The target was a DUF4189 domain-containing protein from Hyphomicrobiales, or possibly one domain of it: MGKAMARFGLKRFLFVLGFMVALGSASAQAQGQFGALSLSPEGAWGYSASFATIDIAQDRAVEECRKYGKGCQIVRVFQNVCVAVARNEDSKNVIVNWVSGYNAAERTRRALANCRNDGGTDCRILKEFCTGDAR

The starting binder was a nanobody (VHH), numbered here sequentially along its chain: QVQLVESGGGLVQAGGSLRLSCAASGRTSGIYNSGWFRQAPGKEREFVAVVNARSGSTDYAHSVKGRFTISRDNAKNTVYLQMNSLKPEDTAVYYCAVTFGNSGDGWQVYWGQGTQVTVSS

Computed backbone of the complex, before any changes:
Amino acid sequence: MGKAMARFGLKRFLFVLGFMVALGSASAQAQGQFGALSLSPEGAWGYSASFATIDIAQDRAVEECRKYGKGCQIVRVFQNVCVAVARNEDSKNVIVNWVSGYNAAERTRRALANCRNDGGTDCRILKEFCTGDAR
Amino acid sequence: QVQLVESGGGLVQAGGSLRLSCAASGRTSGIYNSGWFRQAPGKEREFVAVVNARSGSTDYAHSVKGRFTISRDNAKNTVYLQMNSLKPEDTAVYYCAVTFGNSGDGWQVYWGQGTQVTVSS
């Protein structure tokens, strides 16, 4: 009974980093394949990566977005992919594009191009992240 | 690429009602969410309500739950905010916003110009 609390993804990242020297192939940490992107109309955003379930990934992304804005909603769930997210710097209208897959240079190029094609000015990469084992 | 026109604001006594409208024109077929935000004098803009164009799911700020109802008329490309049991603290400029996205790899938000709501005690 009780709520499923999101696992502390930051602790998992730090814990995994601290384990890199061990020769034992201890897989004590479940590797999550899921991430999500959350956005608000005010331009706030949040993302999640490397969570075991879609529900947890979504909850975490929304939680991060809600720290900075209202009306946060999930716009995309990702599984085992790398993502580049581009956004315009124009605060009047918010234009965000993301691209998953491809190699890093190509996904970045496409995300920026898509942002401009949707009418964004001064488009910049907001975030790049990977879920699961994707590179 | 889309234009938003708000209407329905005005002066009303506490306890009264108003209905705001936001008519969208231009490229409206891709609208994903429609919503309302408000900004009171000296305060930051805050979320009020949102409705999803496809599912009809709604969400509300805690301060307006039970008093405000958001709805959408797809045939008219218009979103409404029915505001009942109005309080002086509801006084603000109300802004309509629409979002495009979630069926592809892009997401955009367009804002209206705002409509004044003043609730006198």
């Amino acid at each position: 009974m009780g709520k499923a609390m999101a696992r502390f993804g930051l602790k998992r990242f730090l814990f995994v980093l601290g384990f890199m020297v061990a020769l034992g192939s201890a897989s004590a940490q479940a590797q999550g394949q899921f991430g999500a992107l959350s956005l608000s109309p005010e331009g706030a955003w949040g993302y999640s990566a490397s969570f075991a379930t879609i529900d947890i990934a979504q909850d975490r992304a929304v939680e991060e977005c809600r720290k900075y804005g209202k009306g946060c909603q999930i716009v995309r769930v990702f599984q085992n992919v790398c993502v580049a997210v581009a956004r315009n710097e124009d605060s009047k209208n918010v234009i965000v594009n993301w691209v998953s897959g491809y190699n890093a240079a190509e996904r970045t190029r496409r995300a920026l191009a898509n942002c401009r094609n949707d009418g964004g000015t001064d488009c910049r990469i907001l975030k790049e992240f990977c879920t699961g084992d994707a590179r | 690429q889309v234009q938003l026109v708000e209407s329905g604001g005005g002066l009303v006594q506490a306890g009264g009602s108003l209905r705001l409208s936001c008519a969208a024109s231009g490229r409206t077929s891709g609208i994903y969410n429609s919503g309302w935000f408000r900004q009171a004098p000296g305060k930051e803009r805050e979320f009020v309500a949102v409705v999803n164009a496809r599912s009809g799911s709604t969400d509300y700020a805690h301060s307006v739950k039970g008093r405000f109802t958001i709805s959408r008329d797809n045939a008219k490309n218009t979103v409404y905010l029915q505001m009942n049991s109005l309080k002086p603290e509801d006084t603000a400029v109300y802004y309509c916003a629409v979002t495009f996205g979630n069926s592809g790899d892009g997401w955009q938000v367009y804002w209206g110009q705002g409509t004044q709501v003043t609730v006198s005690s």

The site comprised the target's strand residues Leu39, Ser40, Gln73, Val75, Arg76 and Ile95 to Trp98, neighboring loops bearing Pro41, Glu42, Lys70, Gly71 and Ser91 to Val94, and the helical Asp118. In the binder's CDR3, residues 105, 107 and 109 paired their backbones with the target's Trp98, Val96 and Val94, while framework aromatics lay against the target's loops.

All structures and effects on binding described here came from computation, not experiment. Each variant was built on the baseline, the best design up to that point, and compared with it.

## Variant 1

G106D+Y110W had a strongly negative predicted effect and yielded no reliable pose. In CDR3, Gly106 had grazed the target's Val96 to Trp98 and Asp118, and Tyr110 its Asn93. A carboxylate near Asp118 may have been repelled, although the larger ring at 110 could also have interfered.

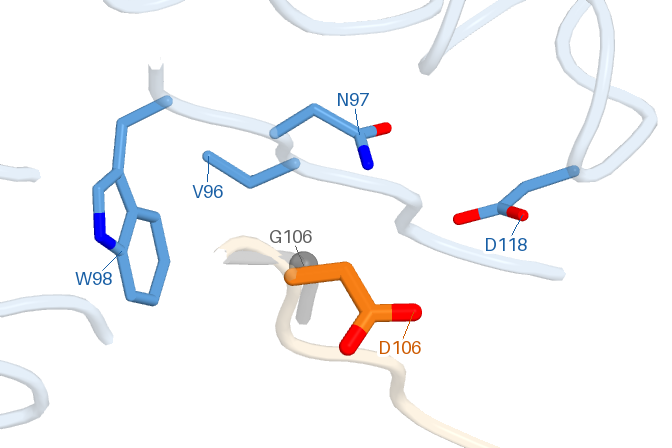
G106D beside the target's Val96, Asn97, Trp98 and Asp118, with the old side chain gray, the new one orange and target residues blue. In every panel, a dashed line is a polar contact in that particular model; a bond that most other predictions lack is treated as absent in the text.

## Variant 2

N52I+G101L greatly improved predicted binding and became the baseline. In CDR3, Leu101 packed against the target's Val75 and Trp98, where glycine had made no lasting contact. Position 52 in CDR2 engaged the target neither before nor after. Covering that hydrophobic patch was the likelier source of the gain, though the mutations were not tested separately.

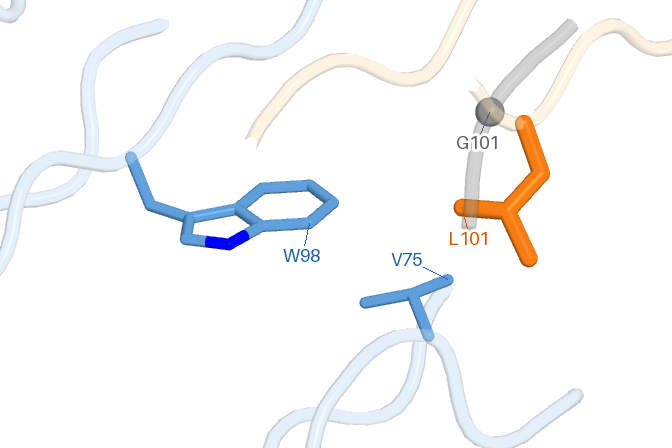
G101L with the target's Val75 and Trp98.

## Variant 3

Q108H+V109M+Y110L was computed to be highly unfavorable. His108 still lay against the target's Ile95 but lacked glutamine's hydrogen bond to Asp118. Met109 preserved valine's contacts, whereas Leu110 only brushed the target's Asn93, on which tyrosine had packed. The pose shifted and the binder's Trp107 left the target's Gln73 and Val75, suggesting that the changes unsettled the neighboring loop.

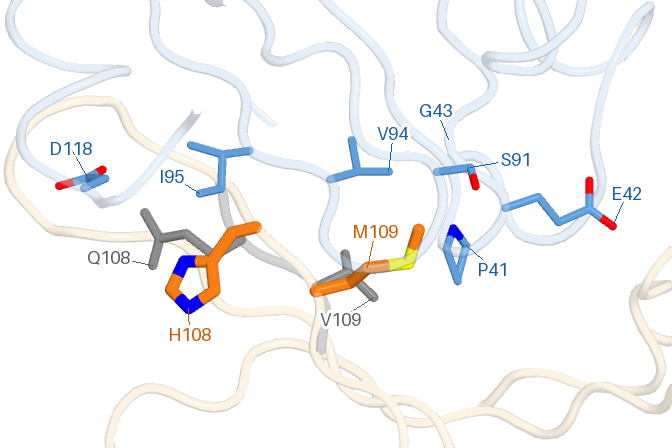
V109M and Q108H near the target's Pro41, Val94, Ile95 and Asp118.

## Variant 4

G104P+V109R sharply reduced predicted binding, leaving the pose uncertain. The backbone of Gly104 in CDR3 had hydrogen-bonded to the target's Arg76 and Trp98, and Val109 had packed on its Pro41 and Val94. Proline restricts the backbone and lacks an amide hydrogen, which could have disrupted the bonding at 104, but this pair could not separate the two effects.

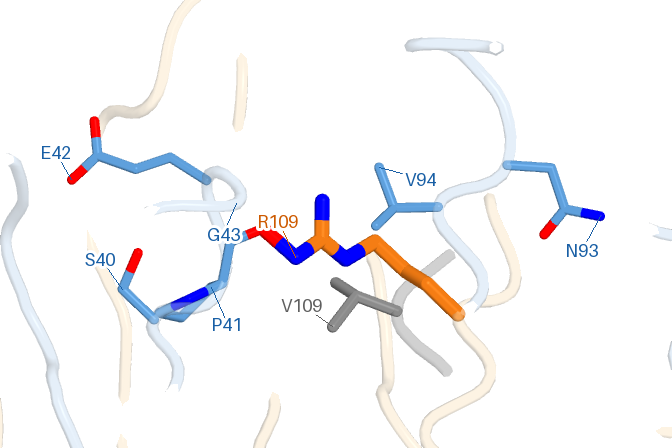
V109R beside the target's Pro41, Glu42 and Val94.

## Variant 5

For Y32L+Q108F+V109Y, the predicted effect was strongly negative, and no dependable complex emerged. Tyr32 in CDR1 had only skimmed the target's Gln73, so the CDR3 mutations were the more plausible cause. Phenylalanine could not reproduce the hydrogen bond from Gln108 to the target's Asp118, and tyrosine may have fitted poorly between its Pro41 and Val94.

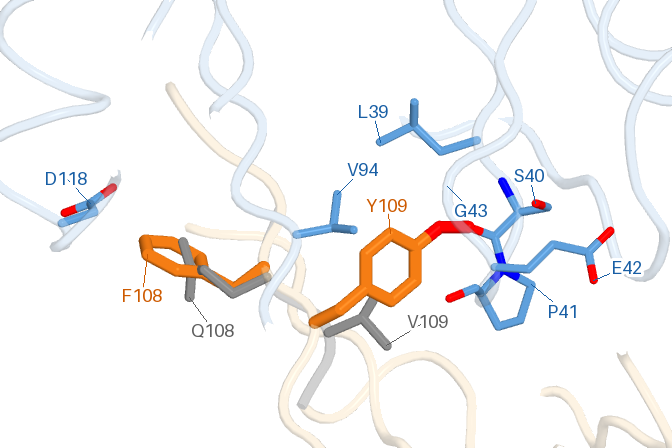
V109Y and Q108F with the target's Pro41, Val94 and Asp118.

## Variant 6

G104L+Q108E+V109F was computed to be very unfavorable, and the binder could not be placed with confidence. Glu108 put an acid where glutamine had bonded to the target's Asp118, Phe109 again introduced a ring by its Pro41, and Leu104 replaced a flexible, backbone-bonded glycine. Any of these might have contributed.

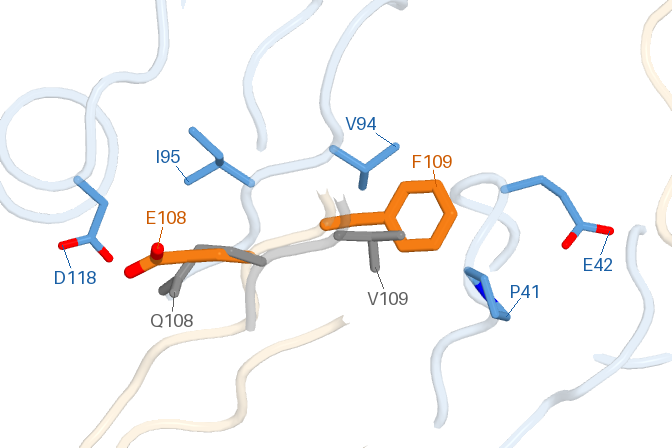
V109F and Q108E near the target's Pro41, Val94, Ile95 and Asp118.

## Variant 7

Y32R+L101Y+S103N reduced predicted binding. Tyr101 kept leucine's contact with the target's Val75 and bonded to the backbone of Ile74, but no longer covered Trp98. Neither Arg32 nor Asn103 engaged the target steadily. The hydrogen bonds from the binder's Gly104 and Gln108 to the target's Trp98 and Asp118 also disappeared, so the new polar contact apparently did not repay the losses.

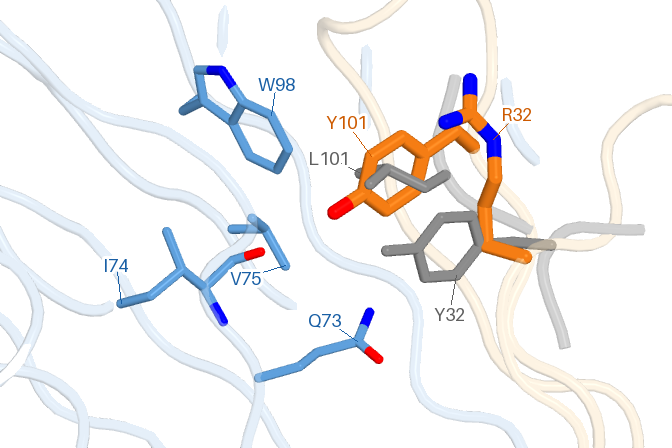
L101Y and Y32R with the target's Gln73, Ile74, Val75 and Trp98.

## Variant 8

G104E+D105N+V109R improved predicted binding and was carried forward. Glu104 retained a backbone bond to the target's Trp98, and the binder's Ser103 gained backbone bonds to Arg76 and Trp98. Asn105 reproduced aspartate's contacts. Arg109 kept the pairing with the target's Val94 and the packing on Pro41, but stopped packing on Val94.

No single mutation could be credited. Since arginine was tolerated here, however, proline became the likelier problem in variant 4.

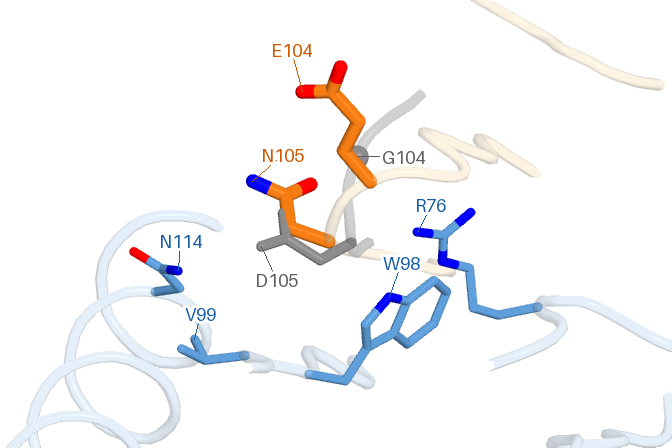
D105N and G104E beside the target's Arg76, Trp98 and Asn114.

## Variant 9

N105W+W107A had a large negative predicted effect, with no credible pose. Trp107 had covered the target's Leu39, Ser40, Pro41, Val75, Val94, Val96 and Trp98, a mostly nonpolar surface that a methyl group could not span. That loss probably mattered, though a bulky ring at 105 might also have disturbed the backbone pairing with the target's Trp98.

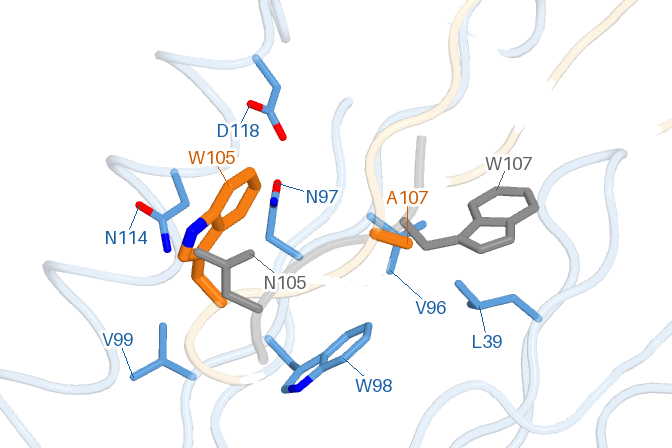
W107A and N105W with the target's Leu39, Val96, Asn97 and Trp98.

## Variant 10

R27F+S103G was computed to be strongly unfavorable. Position 27 in CDR1 had no lasting target contact in either form, while Gly103 lost serine's backbone bonds to the target's Arg76 and Trp98. The pose moved, breaking the salt bridge from the binder's Arg45 to the target's Glu42 and the contacts of Tyr110 with the target's Ile95 and Asp118. Glycine may have made CDR3 too flexible.

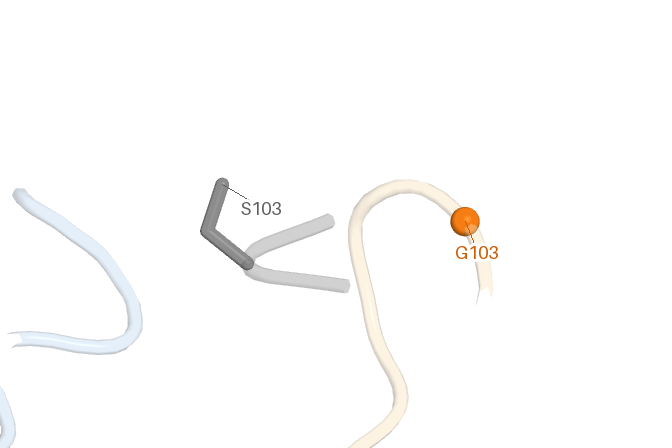
S103G, with the old binder laid onto the new pose and no target residue near enough to draw.

## Variant 11

With N102D+R109L+Y110L, predicted binding fell steeply and the pose was unresolved. Asn102 had lightly touched the target's Trp98, and Arg109 had rested on its Pro41. Tyr110 had packed on the target's Asn93 and Ile95 and bonded to the backbone of Asp118. Leucine could not offer that side-chain bond, one possible explanation among the three changes.

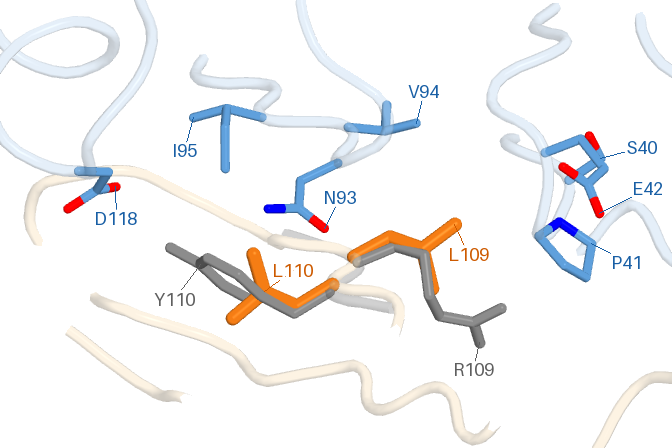
R109L and Y110L, laid onto the earlier design's pose, near the target's Pro41, Asn93, Ile95 and Asp118.

## Variant 12

The predicted effect of N105D+Q108K was strongly negative, and no trustworthy pose was found. Asn105 had paired with the target's Trp98, and Gln108 had contacted its Ile95 and Asp118. These contacts did not readily explain the result: earlier baselines had accommodated Asp105, and lysine might have been expected to suit a nearby acid.

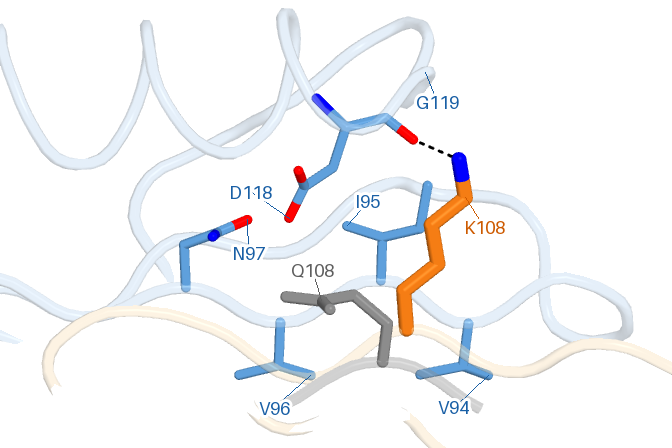
Q108K with the target's Ile95, Asn97 and Asp118.

## Variant 13

Y32L+N33T+G106S was computed to be favorable and became the baseline. Ser106 hydrogen-bonded to the target's Asn97 and Asp118, where glycine had been only loosely in contact. A small, neutral donor plausibly suited this spot better than the aspartate of variant 1.

In CDR1, previously disengaged, Leu32 grazed the target's Val75 and Thr33 its Pro41, Gly71 and Gln73. The pose also shifted, bringing framework Phe37 and Phe47 onto the target's Glu42 while the bonds from the binder's Arg45 and Ser103 were lost. The gain therefore could not be assigned to serine alone.

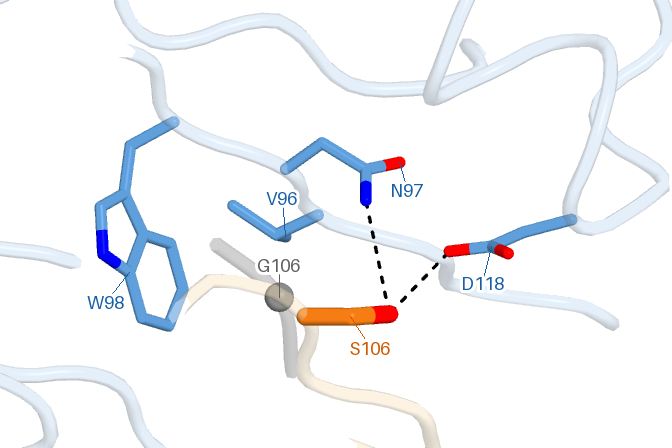
G106S beside the target's Val96, Asn97, Trp98 and Asp118.

## Variant 14

N105D+Q108E reduced predicted binding. Asp105 formed a salt bridge with the target's Arg76 and stayed paired with Trp98, but lost asparagine's other contacts with Trp98 and Asn97. Glu108 kept glutamine's packing on the target's Ile95 while placing a negative charge near Asp118. Repulsion and lost contacts together may have outweighed the salt bridge.

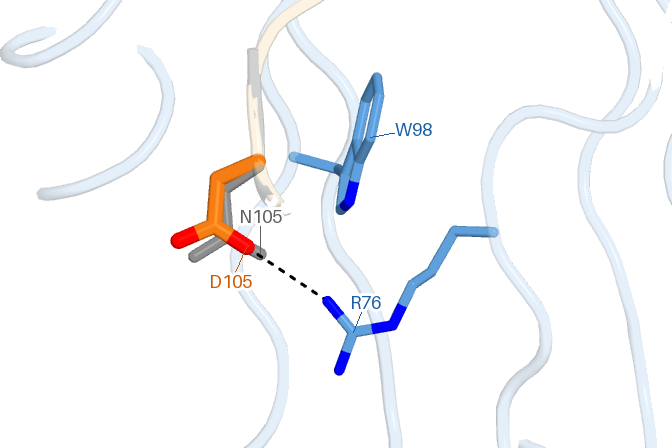
N105D with the target's Arg76 and Trp98.

## Variant 15

D59G+N105G+W107K was computed to be highly unfavorable and gave no convincing pose. It removed the salt bridge between Asp59 in CDR2 and the target's Lys70, along with the side chain of Asn105 that had rested on the target's Trp98. It also substituted a flexible, charged chain for Trp107, probably a poor match for the nonpolar surface beneath.

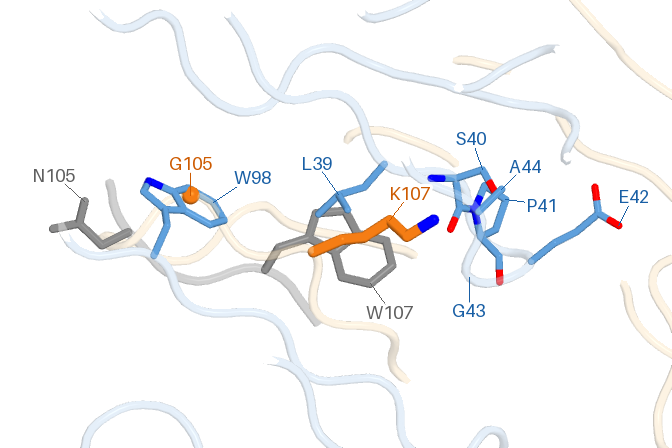
W107K and N105G, laid onto the earlier design's pose, near the target's Leu39, Pro41 and Trp98.

## Variant 16

V50T+W107Y+R109F greatly reduced predicted binding, again without a reliable pose. Val50 in CDR2 had packed on the target's Gly71, and threonine made that position more polar. Tyrosine offered less surface than Trp107, and phenylalanine could not replace the hydrogen bonds Arg109 now made to the target's backbone at Pro41 and Ser91. Aromatic character alone may have been insufficient at 107, though this was not isolated.

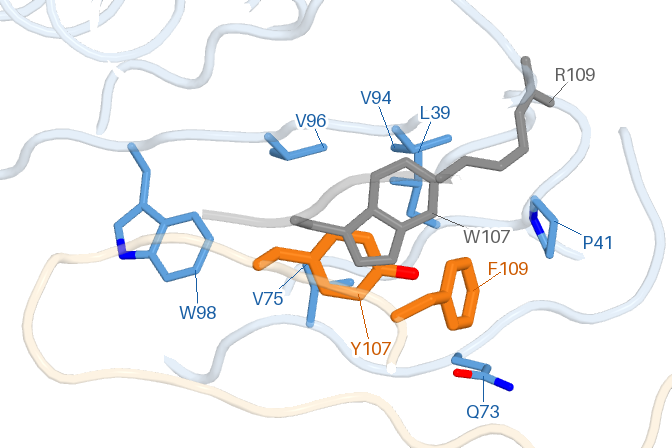
W107Y and R109F with the target's Leu39, Pro41, Val75, Val94 and Trp98.

## Variant 17

F100R+Q108R had a positive predicted effect and was adopted as the baseline. Arg108 maintained glutamine's packing on the target's Ile95 and added a hydrogen bond to the backbone of Asp118. Position 100 in CDR3 made no steady contact as either residue. Given the lysine result in variant 12, arginine's reach and bonding geometry may have mattered more than charge alone.

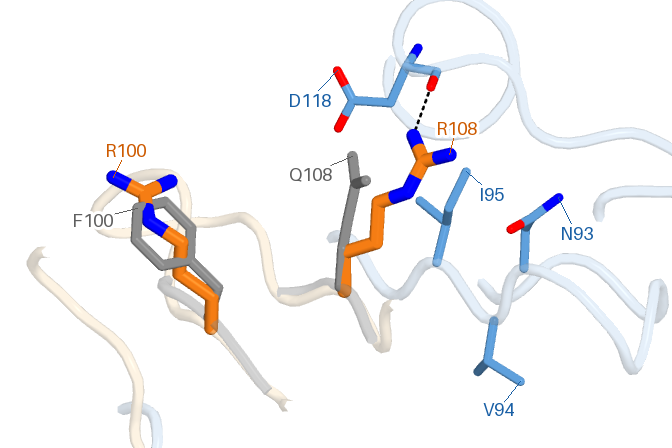
Q108R and F100R near the target's Asn93, Ile95 and Asp118.

## Variant 18

I52S+N105D+R109A was computed to be unfavorable. Ser52 exchanged isoleucine's packing on the target's Gly71 and Gln73 for a hydrogen bond to Gln73, and Asp105 again formed a salt bridge with its Arg76. Ala109 stayed paired with the target's Val94 but lost the packing there and arginine's bonds to Pro41 and Ser91. The binder's Asp59 also left the target's Lys70. These losses seemingly exceeded the gains.

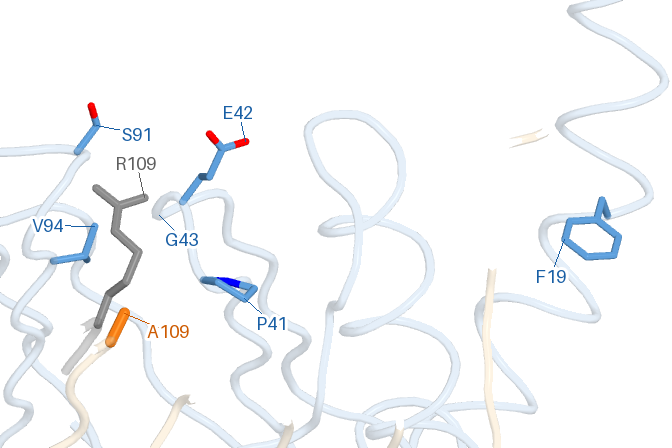
R109A beside the target's Pro41, Glu42, Ser91 and Val94.

## The resulting design

The best design was variant 17, which accumulated the mutations of variants 2, 8, 13 and 17: QVQLVESGGGLVQAGGSLRLSCAASGRTSGILTSGWFRQAPGKEREFVAVVIARSGSTDYAHSVKGRFTISRDNAKNTVYLQMNSLKPEDTAVYYCAVTRLNSENSWRRYWGQGTQVTVSS

Its modelled interface was confident, and its predicted binding was greatly improved over the start.

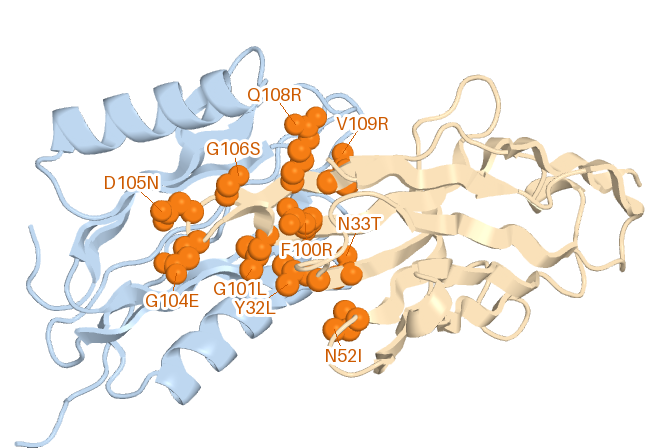
The whole final complex, with the target pale blue, the binder pale orange and side chains differing from the start as orange spheres.

The predictions favored a CDR3 paired through residues 105, 107 and 109 with the target's Trp98, Val96 and Val94. Tryptophan at 107 covered the central nonpolar surface, and leucine at 101 extended that coverage to the target's Val75. Polar side chains were favored around this core: asparagine at 105 against the target's Trp98, serine at 106 and arginine at 108 bonding to its Asp118, and arginine at 109 reaching its backbone at Pro41 and Ser91. Outside CDR3, the binder's Phe37, Phe47, Val50 and Ile52 supplied packing, and Asp59 complemented the target's Lys70.

The predictions disfavored variants that replaced Trp107 or Tyr110, put acids at 106 or 108 near the target's Asp118, introduced aromatic rings at 109, or placed glycine at 103 or proline at 104. Restoring aspartate at 105 never accompanied a gain, even when it formed a salt bridge. Because every variant combined mutations, these preferences remained inferences, best supported where they recurred.